The target was a DUF4926 domain-containing protein from Bacillaceae, possibly a single domain of it: MNNPLCKLLEQVPEGTRVKELMMNGEDVSGVETFVEYDSVTGLAIFKNDSNSTFVAVAERIDMIEFITE

The starting binder was a nanobody, numbered sequentially rather than by an antibody scheme: QVKLEESGGGSVQTGGSLRLTCAASGRTSDILAMGWFRQAPGKEREFVSGIVWKIGHPGYADSVKGRFTISRDNAKNTVDLQMNSLKPEDTAIYYCAAATGGVSFDDEEDYDYWGQGTQVTVSS

Predicted structure:
Amino acid sequence: MNNPLCKLLEQVPEGTRVKELMMNGEDVSGVETFVEYDSVTGLAIFKNDSNSTFVAVAERIDMIEFITE
Amino acid sequence: QVKLEESGGGSVQTGGSLRLTCAASGRTSDILAMGWFRQAPGKEREFVSGIVWKIGHPGYADSVKGRFTISRDNAKNTVDLQMNSLKPEDTAIYYCAAATGGVSFDDEEDYDYWGQGTQVTVSS
Repeated sequence: MNNPLCKLLEQVPEGTRVKELMMNGEDVSGVETFVEYDSVTGLAIFKNDSNSTFVAVAERIDMIEFITE
Repeated sequence: QVKLEESGGGSVQTGGSLRLTCAASGRTSDILAMGWFRQAPGKEREFVSGIVWKIGHPGYADSVKGRFTISRDNAKNTVDLQMNSLKPEDTAIYYCAAATGGVSFDDEEDYDYWGQGTQVTVSS
């Protein structure tokens, strides 16, 4: 199954800054940078502002916006 | 539907080592991450370490980084916390936790299932 968001995440470099991440209709606060997307497991990993890790099922992300400048 | 059982707690002297094991049973395929938290008497529960279940990506609180190592064995449905160079301030009840949805490692509210806890005591 080809999920457009998951395909996009395959192309995003590690360390890309996250402007906004929405799940369950709400902003996921504290997410700062993208770490990786694993296409085998379907999991996306991010770094938080507390220097900790946030992990989610990528197909359950409603919207993500990166800072590209 | 996930049950967690901690083992390996006990008493050691400063500088000693302990290995904690958390065994998961039930619907373990739903687990995204496992974590270790601890609570000392009179203090709030705090994050120690976490791991992305299927990928093995670890994370650590600053206070334990370099001394503790988290690992998992998906075939046995276990997570271990190897605790080296233990200090008296590491004395606490250690809890294993599991998250089945999106989770920040250090946010205890993101974890859906909790073990009963195991006591770790480090004497001077």

The site lay mostly on the target's strands, where hydrophobic Leu43, Ile45, Val55 and Val57 were flanked by polar residues such as Asp38 and Ser52. The binder approached with CDR1 (around position 32), CDR2 (52 to 57) and CDR3 (around 103). All structures and binding effects here were predicted by a model, not measured in a laboratory.

## Mutant 1: positions 32 and 33

Glycine replaced the binder's Leu32, which rested on target Val57, and serine replaced Ala33, which grazed target Val55. The pair was computed to be strongly unfavorable, and no reliable complex emerged. Stripping hydrophobic surface from CDR1 may have loosened its hold.

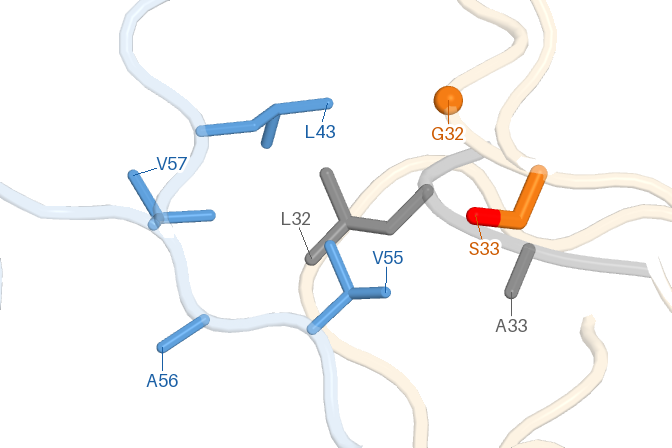
Glycine at 32 and serine at 33 near target Leu43, Val55 and Val57, with old side chains gray, new ones orange and target residues blue. Here and below, any dashes link polar atoms that lie close in one sampled model; the discussion ignores those that don't recur across predictions.

## Mutant 2: positions 103 and 104

The binder took phenylalanine in place of Val103, whose backbone hydrogen-bonded to that of target Val55, and glutamine in place of Ser104, which brushed target Asn48, Thr53 and Phe54. The computed effect was very unfavorable. The binder's placement became uncertain, perhaps because the added bulk hindered backbone pairing.

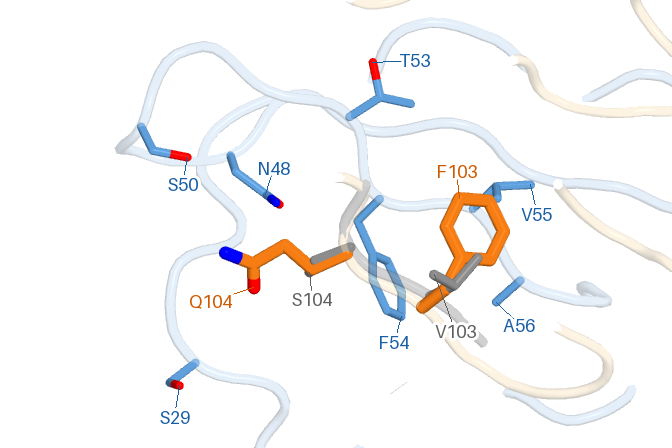
Phenylalanine at 103 and glutamine at 104, overlaid on the earlier pose near target Asn48, Phe54 and Val55.

## Mutant 3: positions 33, 104 and 105

Isoleucine replaced Ala33 and glycine replaced Ser104, both marginal contacts. Another isoleucine replaced Phe105, which lay against target Thr53 and paired with its backbone. This was computed to be highly unfavorable, leaving no dependable pose. A floppier CDR3 lacking its aromatic ring was one possible cause.

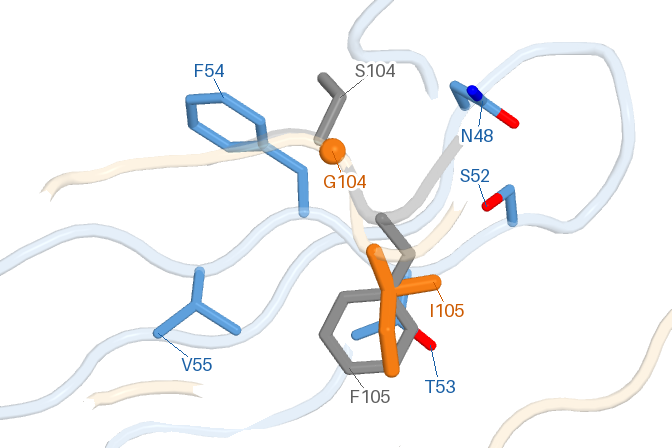
Isoleucine at 105 and glycine at 104 beside target Ser52, Thr53 and Phe54.

## Mutant 4: positions 57 and 105

Leucine stood in for the binder's His57, which touched target Ile45, and serine for Phe105, the partner of target Thr53. Together they were computed to be sharply unfavorable. The model could not settle the binder, and losing either ring might have been responsible.

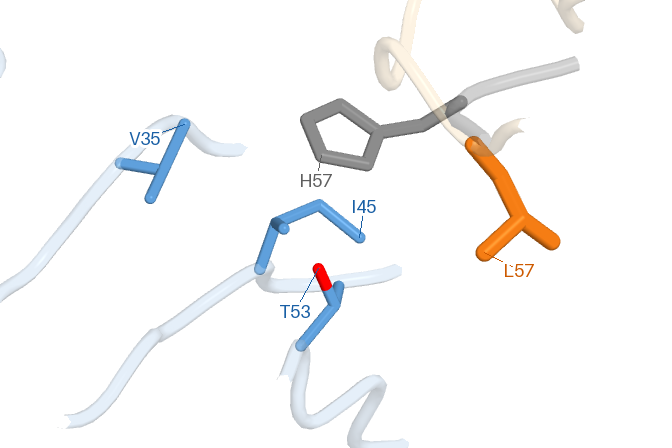
Leucine at 57 near target Val35, Ile45 and Thr53.

## Mutant 5: positions 52, 102 and 104

Asparagine replaced the binder's Val52, which leaned on target Val55. Phenylalanine replaced Gly102, which skimmed target Phe54 through Ala56, and aspartate replaced the lightly engaged Ser104. The result was computed to be very unfavorable, with no trustworthy arrangement. A polar amide against valine, or crowding at 102, could have explained it.

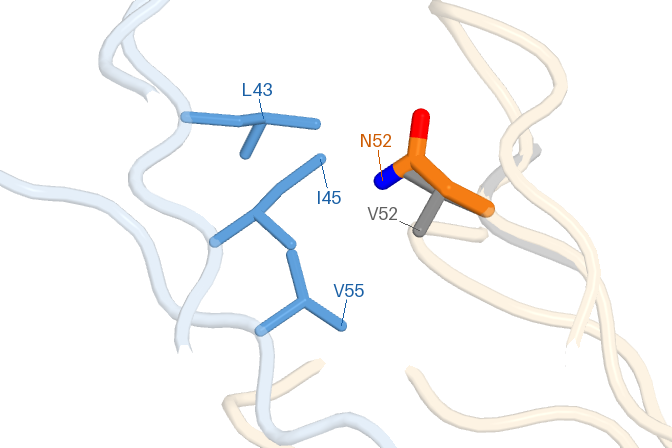
Asparagine at 52, overlaid on the earlier pose near target Leu43, Ile45 and Val55.

## Mutant 6: positions 32 and 55

This mutant had isoleucine in place of Leu32, the neighbor of target Val57, and methionine in place of Ile55, which touched target Asp38 and Leu43. It was computed to be favorable and became the working design. Ile32 now met target Leu43, while Met55 kept the old contacts and added target Glu36, Thr41 and Ile45. Methionine's long, flexible chain probably suited this broad patch, though neither mutation was tested alone.

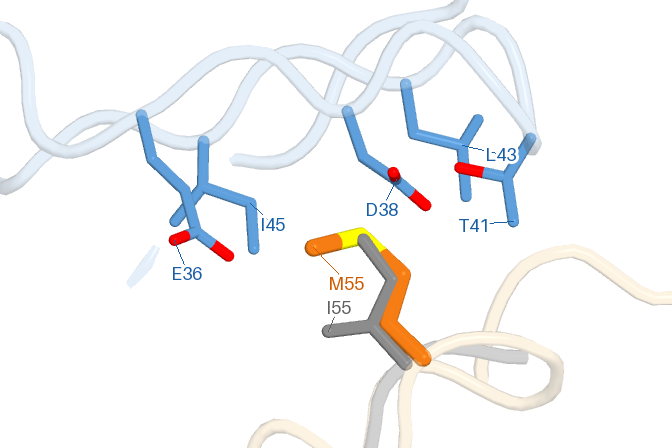
Methionine at 55 among target Glu36, Asp38, Thr41, Leu43 and Ile45.

## Mutant 7: positions 101 and 104

Leucine replaced Gly101, which had no steady contact, and arginine replaced Ser104, loosely placed near target Asn48. The combination was computed to be unfavorable. Leu101 reached target Met23, Val57 and Arg60 and paired with Val57's backbone, while Arg104 lay on target Phe54 and bonded to target Ser29's backbone. The binder's Asp106, however, traded its hold on target Ser50 and Ser52 for a hydrogen bond to Ser52. The contacts did not clearly explain the setback.

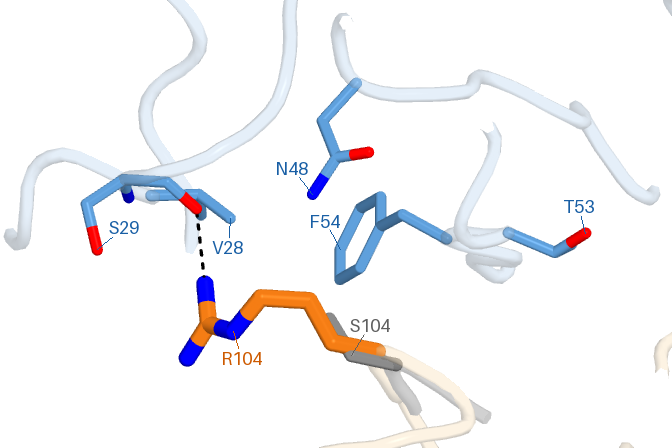
Arginine at 104 near target Ser29, Asn48 and Phe54.

## Mutant 8: positions 102, 104 and 106

Alanine replaced Gly102 and aspartate replaced Ser104, both only brushing the target. Glutamate replaced Asp106, which hydrogen-bonded to target Ser50 and rested on Ser52. Computed to be favorable, all three entered the working design. Ala102 nestled against target Met23 and Phe54, Asp104 hydrogen-bonded to target Asn48 and Ser52, and Glu106 stayed against Ser52, bonding through its own backbone. A methyl group and a carboxylate had plausibly each found matching chemistry. Aspartate's appearance in mutant 5 showed how companion mutations could cloud a verdict.

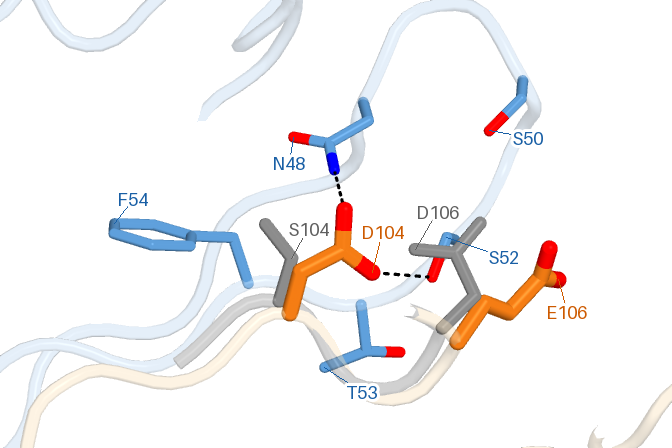
Aspartate at 104 and glutamate at 106 near target Asn48, Ser50 and Ser52.

## Mutant 9: positions 32 and 103

Leucine replaced both Ile32, which by now touched target Leu43 and Val55, and Val103, which touched Val55 and paired with its backbone. The computed effect was unfavorable. Leu103 preserved those interactions, but Leu32 only grazed target Leu43 and Val57, and the binder's Ala102 lost target Phe54. Isoleucine's shape may have fitted better at 32, or the larger residue at 103 may have nudged CDR3.

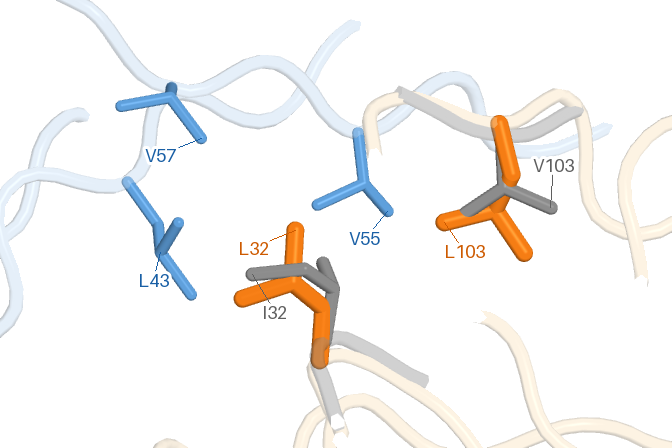
Leucines at 32 and 103 near target Leu43, Val55 and Val57.

## Mutant 10: positions 57 and 103

The binder received tyrosine in place of His57, which touched target Ile45, and alanine in place of Val103, the partner of target Val55. This pair was computed to be favorable and joined the working design. Tyr57 spread across target Val35, Ile45 and Thr53. Ala103 kept the backbone bond, although both it and Phe105 stopped pressing on Val55. The broader ring likely compensated, and position 103 seemed to contribute mainly through its backbone.

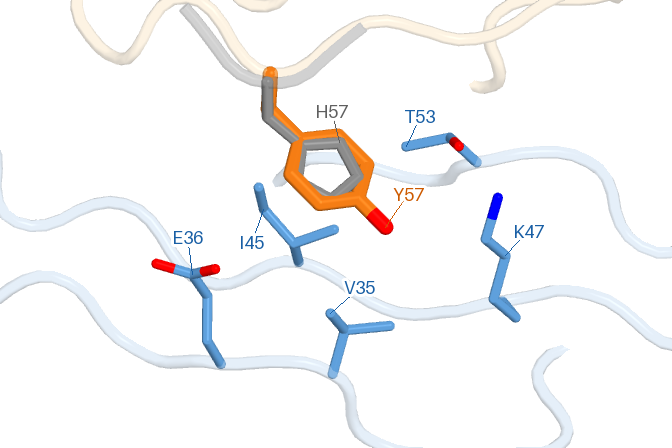
Tyrosine at 57 near target Val35, Ile45 and Thr53.

## Mutant 11: positions 55 and 104

Serine replaced Met55, which covered the patch around target Leu43, and threonine replaced Asp104, hydrogen-bonded to target Asn48 and Ser52. The mutant was computed to be strongly unfavorable and could not be placed reliably. Serine was presumably too short to cover the patch, and threonine lacked the carboxylate.

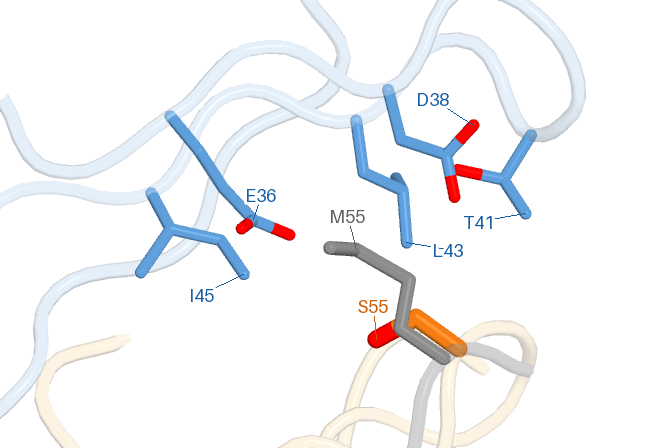
Serine at 55 near target Glu36, Asp38, Leu43 and Ile45.

## Mutant 12: positions 55 and 104

At the same two contacts, isoleucine replaced Met55 and asparagine replaced Asp104. These were computed to be unfavorable. Ile55 reached only target Asp38 and Leu43, and Asn104 bonded to target Ser52 but not Asn48. Even conservative mutations thinned the interface, suggesting that reach at 55, the carboxylate at 104, or both mattered.

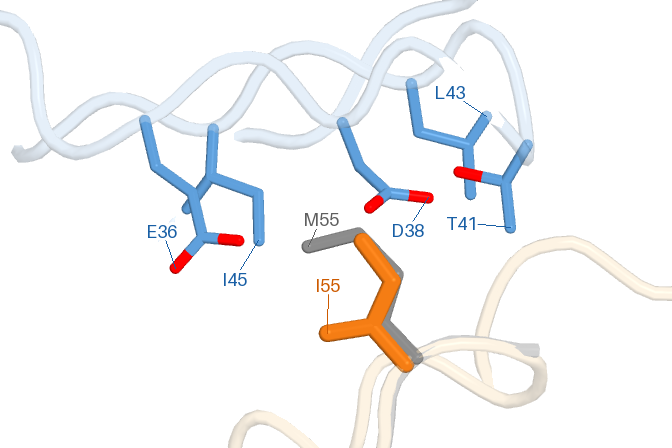
Isoleucine at 55 near target Asp38, Thr41, Leu43 and Ile45.

## Mutant 13: positions 52, 57 and 103

Tyrosine replaced the binder's Val52, seated on target Ile45 and Val55. Isoleucine replaced Tyr57, which covered target Val35, Ile45 and Thr53, and serine replaced the backbone-paired Ala103. The set was computed to be highly unfavorable, and no clear pose remained. A ring at 52 may have crowded the interface while removing one at 57 left a gap.

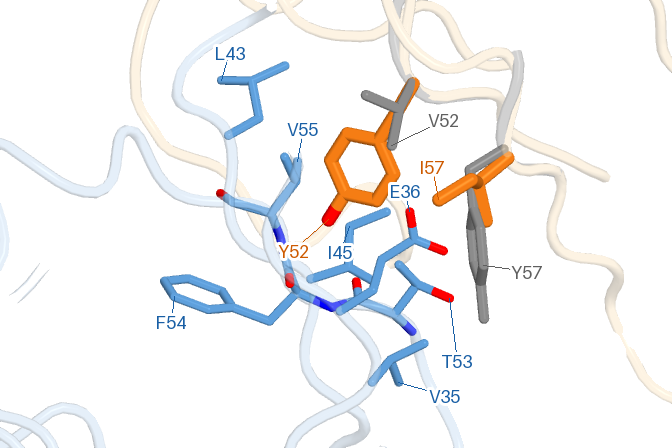
Tyrosine at 52 and isoleucine at 57, overlaid on the earlier pose near target Val35, Ile45 and Val55.

## Mutant 14: positions 54 and 105

Arginine went in place of the binder's Lys54, which touched target Thr41, and threonine in place of Phe105, which lay on target Thr53. The outcome was computed to be very unfavorable. Arg54 hardly reached Thr41. Thr105 kept the backbone pairing and added a hydrogen bond to Thr53's backbone but no longer rested against it, so a polar bond may have been poor compensation for lost surface.

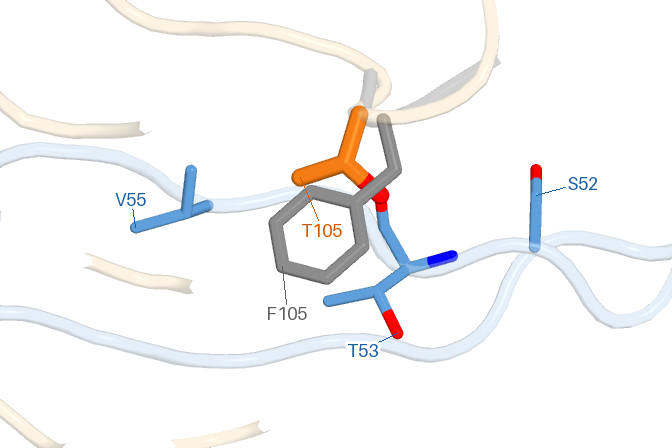
Threonine at 105 near target Ser52, Thr53 and Val55.

## Mutant 15: positions 57, 102 and 105

Histidine replaced the broadly engaged Tyr57, phenylalanine replaced Ala102, which met target Met23, Phe54 and Ala56, and leucine replaced Phe105 beside target Thr53. These were computed to be strongly unfavorable. Phe102 and Leu105 retained their predecessors' partners, and the binder's Gly101 paired with target Val57's backbone, but His57 merely grazed target Glu36. Losing tyrosine's coverage was the most visible candidate cause.

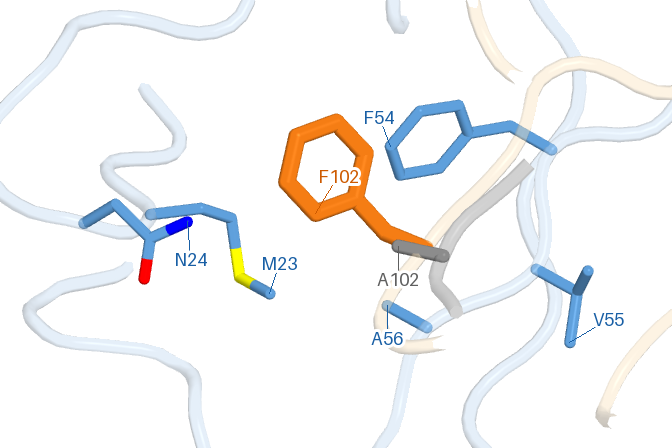
Phenylalanine at 102 near target Met23, Phe54 and Ala56.

## Mutant 16: positions 52, 55 and 103

Threonine replaced Val52, which touched target Ile45 and Val55; tyrosine replaced Met55 over target Leu43; and valine replaced the backbone-paired Ala103. The computed effect was sharply unfavorable, with no credible pose. Valine had been tolerated at 103 earlier, so suspicion fell on the hydroxyl at 52 or the rigid ring at 55.

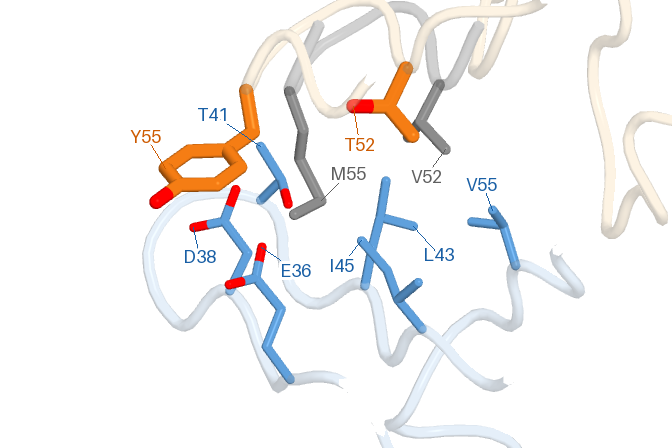
Tyrosine at 55 and threonine at 52 near target Asp38, Leu43, Ile45 and Val55.

## The design and its site

Mutant 10 was best overall, combining the mutations of mutants 6, 8 and 10. It was computed to be far more favorable than the start, with a confidently predicted interface.

Its sequence was: QVKLEESGGGSVQTGGSLRLTCAASGRTSDIIAMGWFRQAPGKEREFVSGIVWKMGYPGYADSVKGRFTISRDNAKNTVDLQMNSLKPEDTAIYYCAAATGAADFEDEEDYDYWGQGTQVTVSS

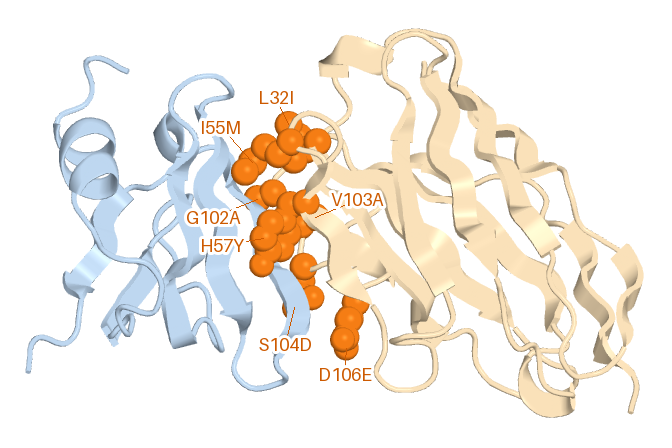
The final complex, with the target pale blue, the binder pale orange and side chains differing from the start as orange spheres.

The predictions favored hydrophobic coverage of the target's strands: binder Ile32 and Val52 over target Leu43, Ile45 and Val55, flexible Met55 reaching from target Glu36 to Ile45, and aromatic Tyr57 across target Val35, Ile45 and Thr53. In CDR3 they favored small alanines at 102 and 103, backbone pairing from 103 and 105 to target Val55 and Thr53, a phenylalanine ring at 105, a short carboxylate at 104 for target Asn48 and Ser52, and glutamate at 106 beside Ser52.

They argued against polar or bulky residues at 52, shorter or aromatic ones at 55, large ones at 102 and 103, and giving up the ring at 57 or 105. Because the mutations always came in groups, each of these preferences remained an inference.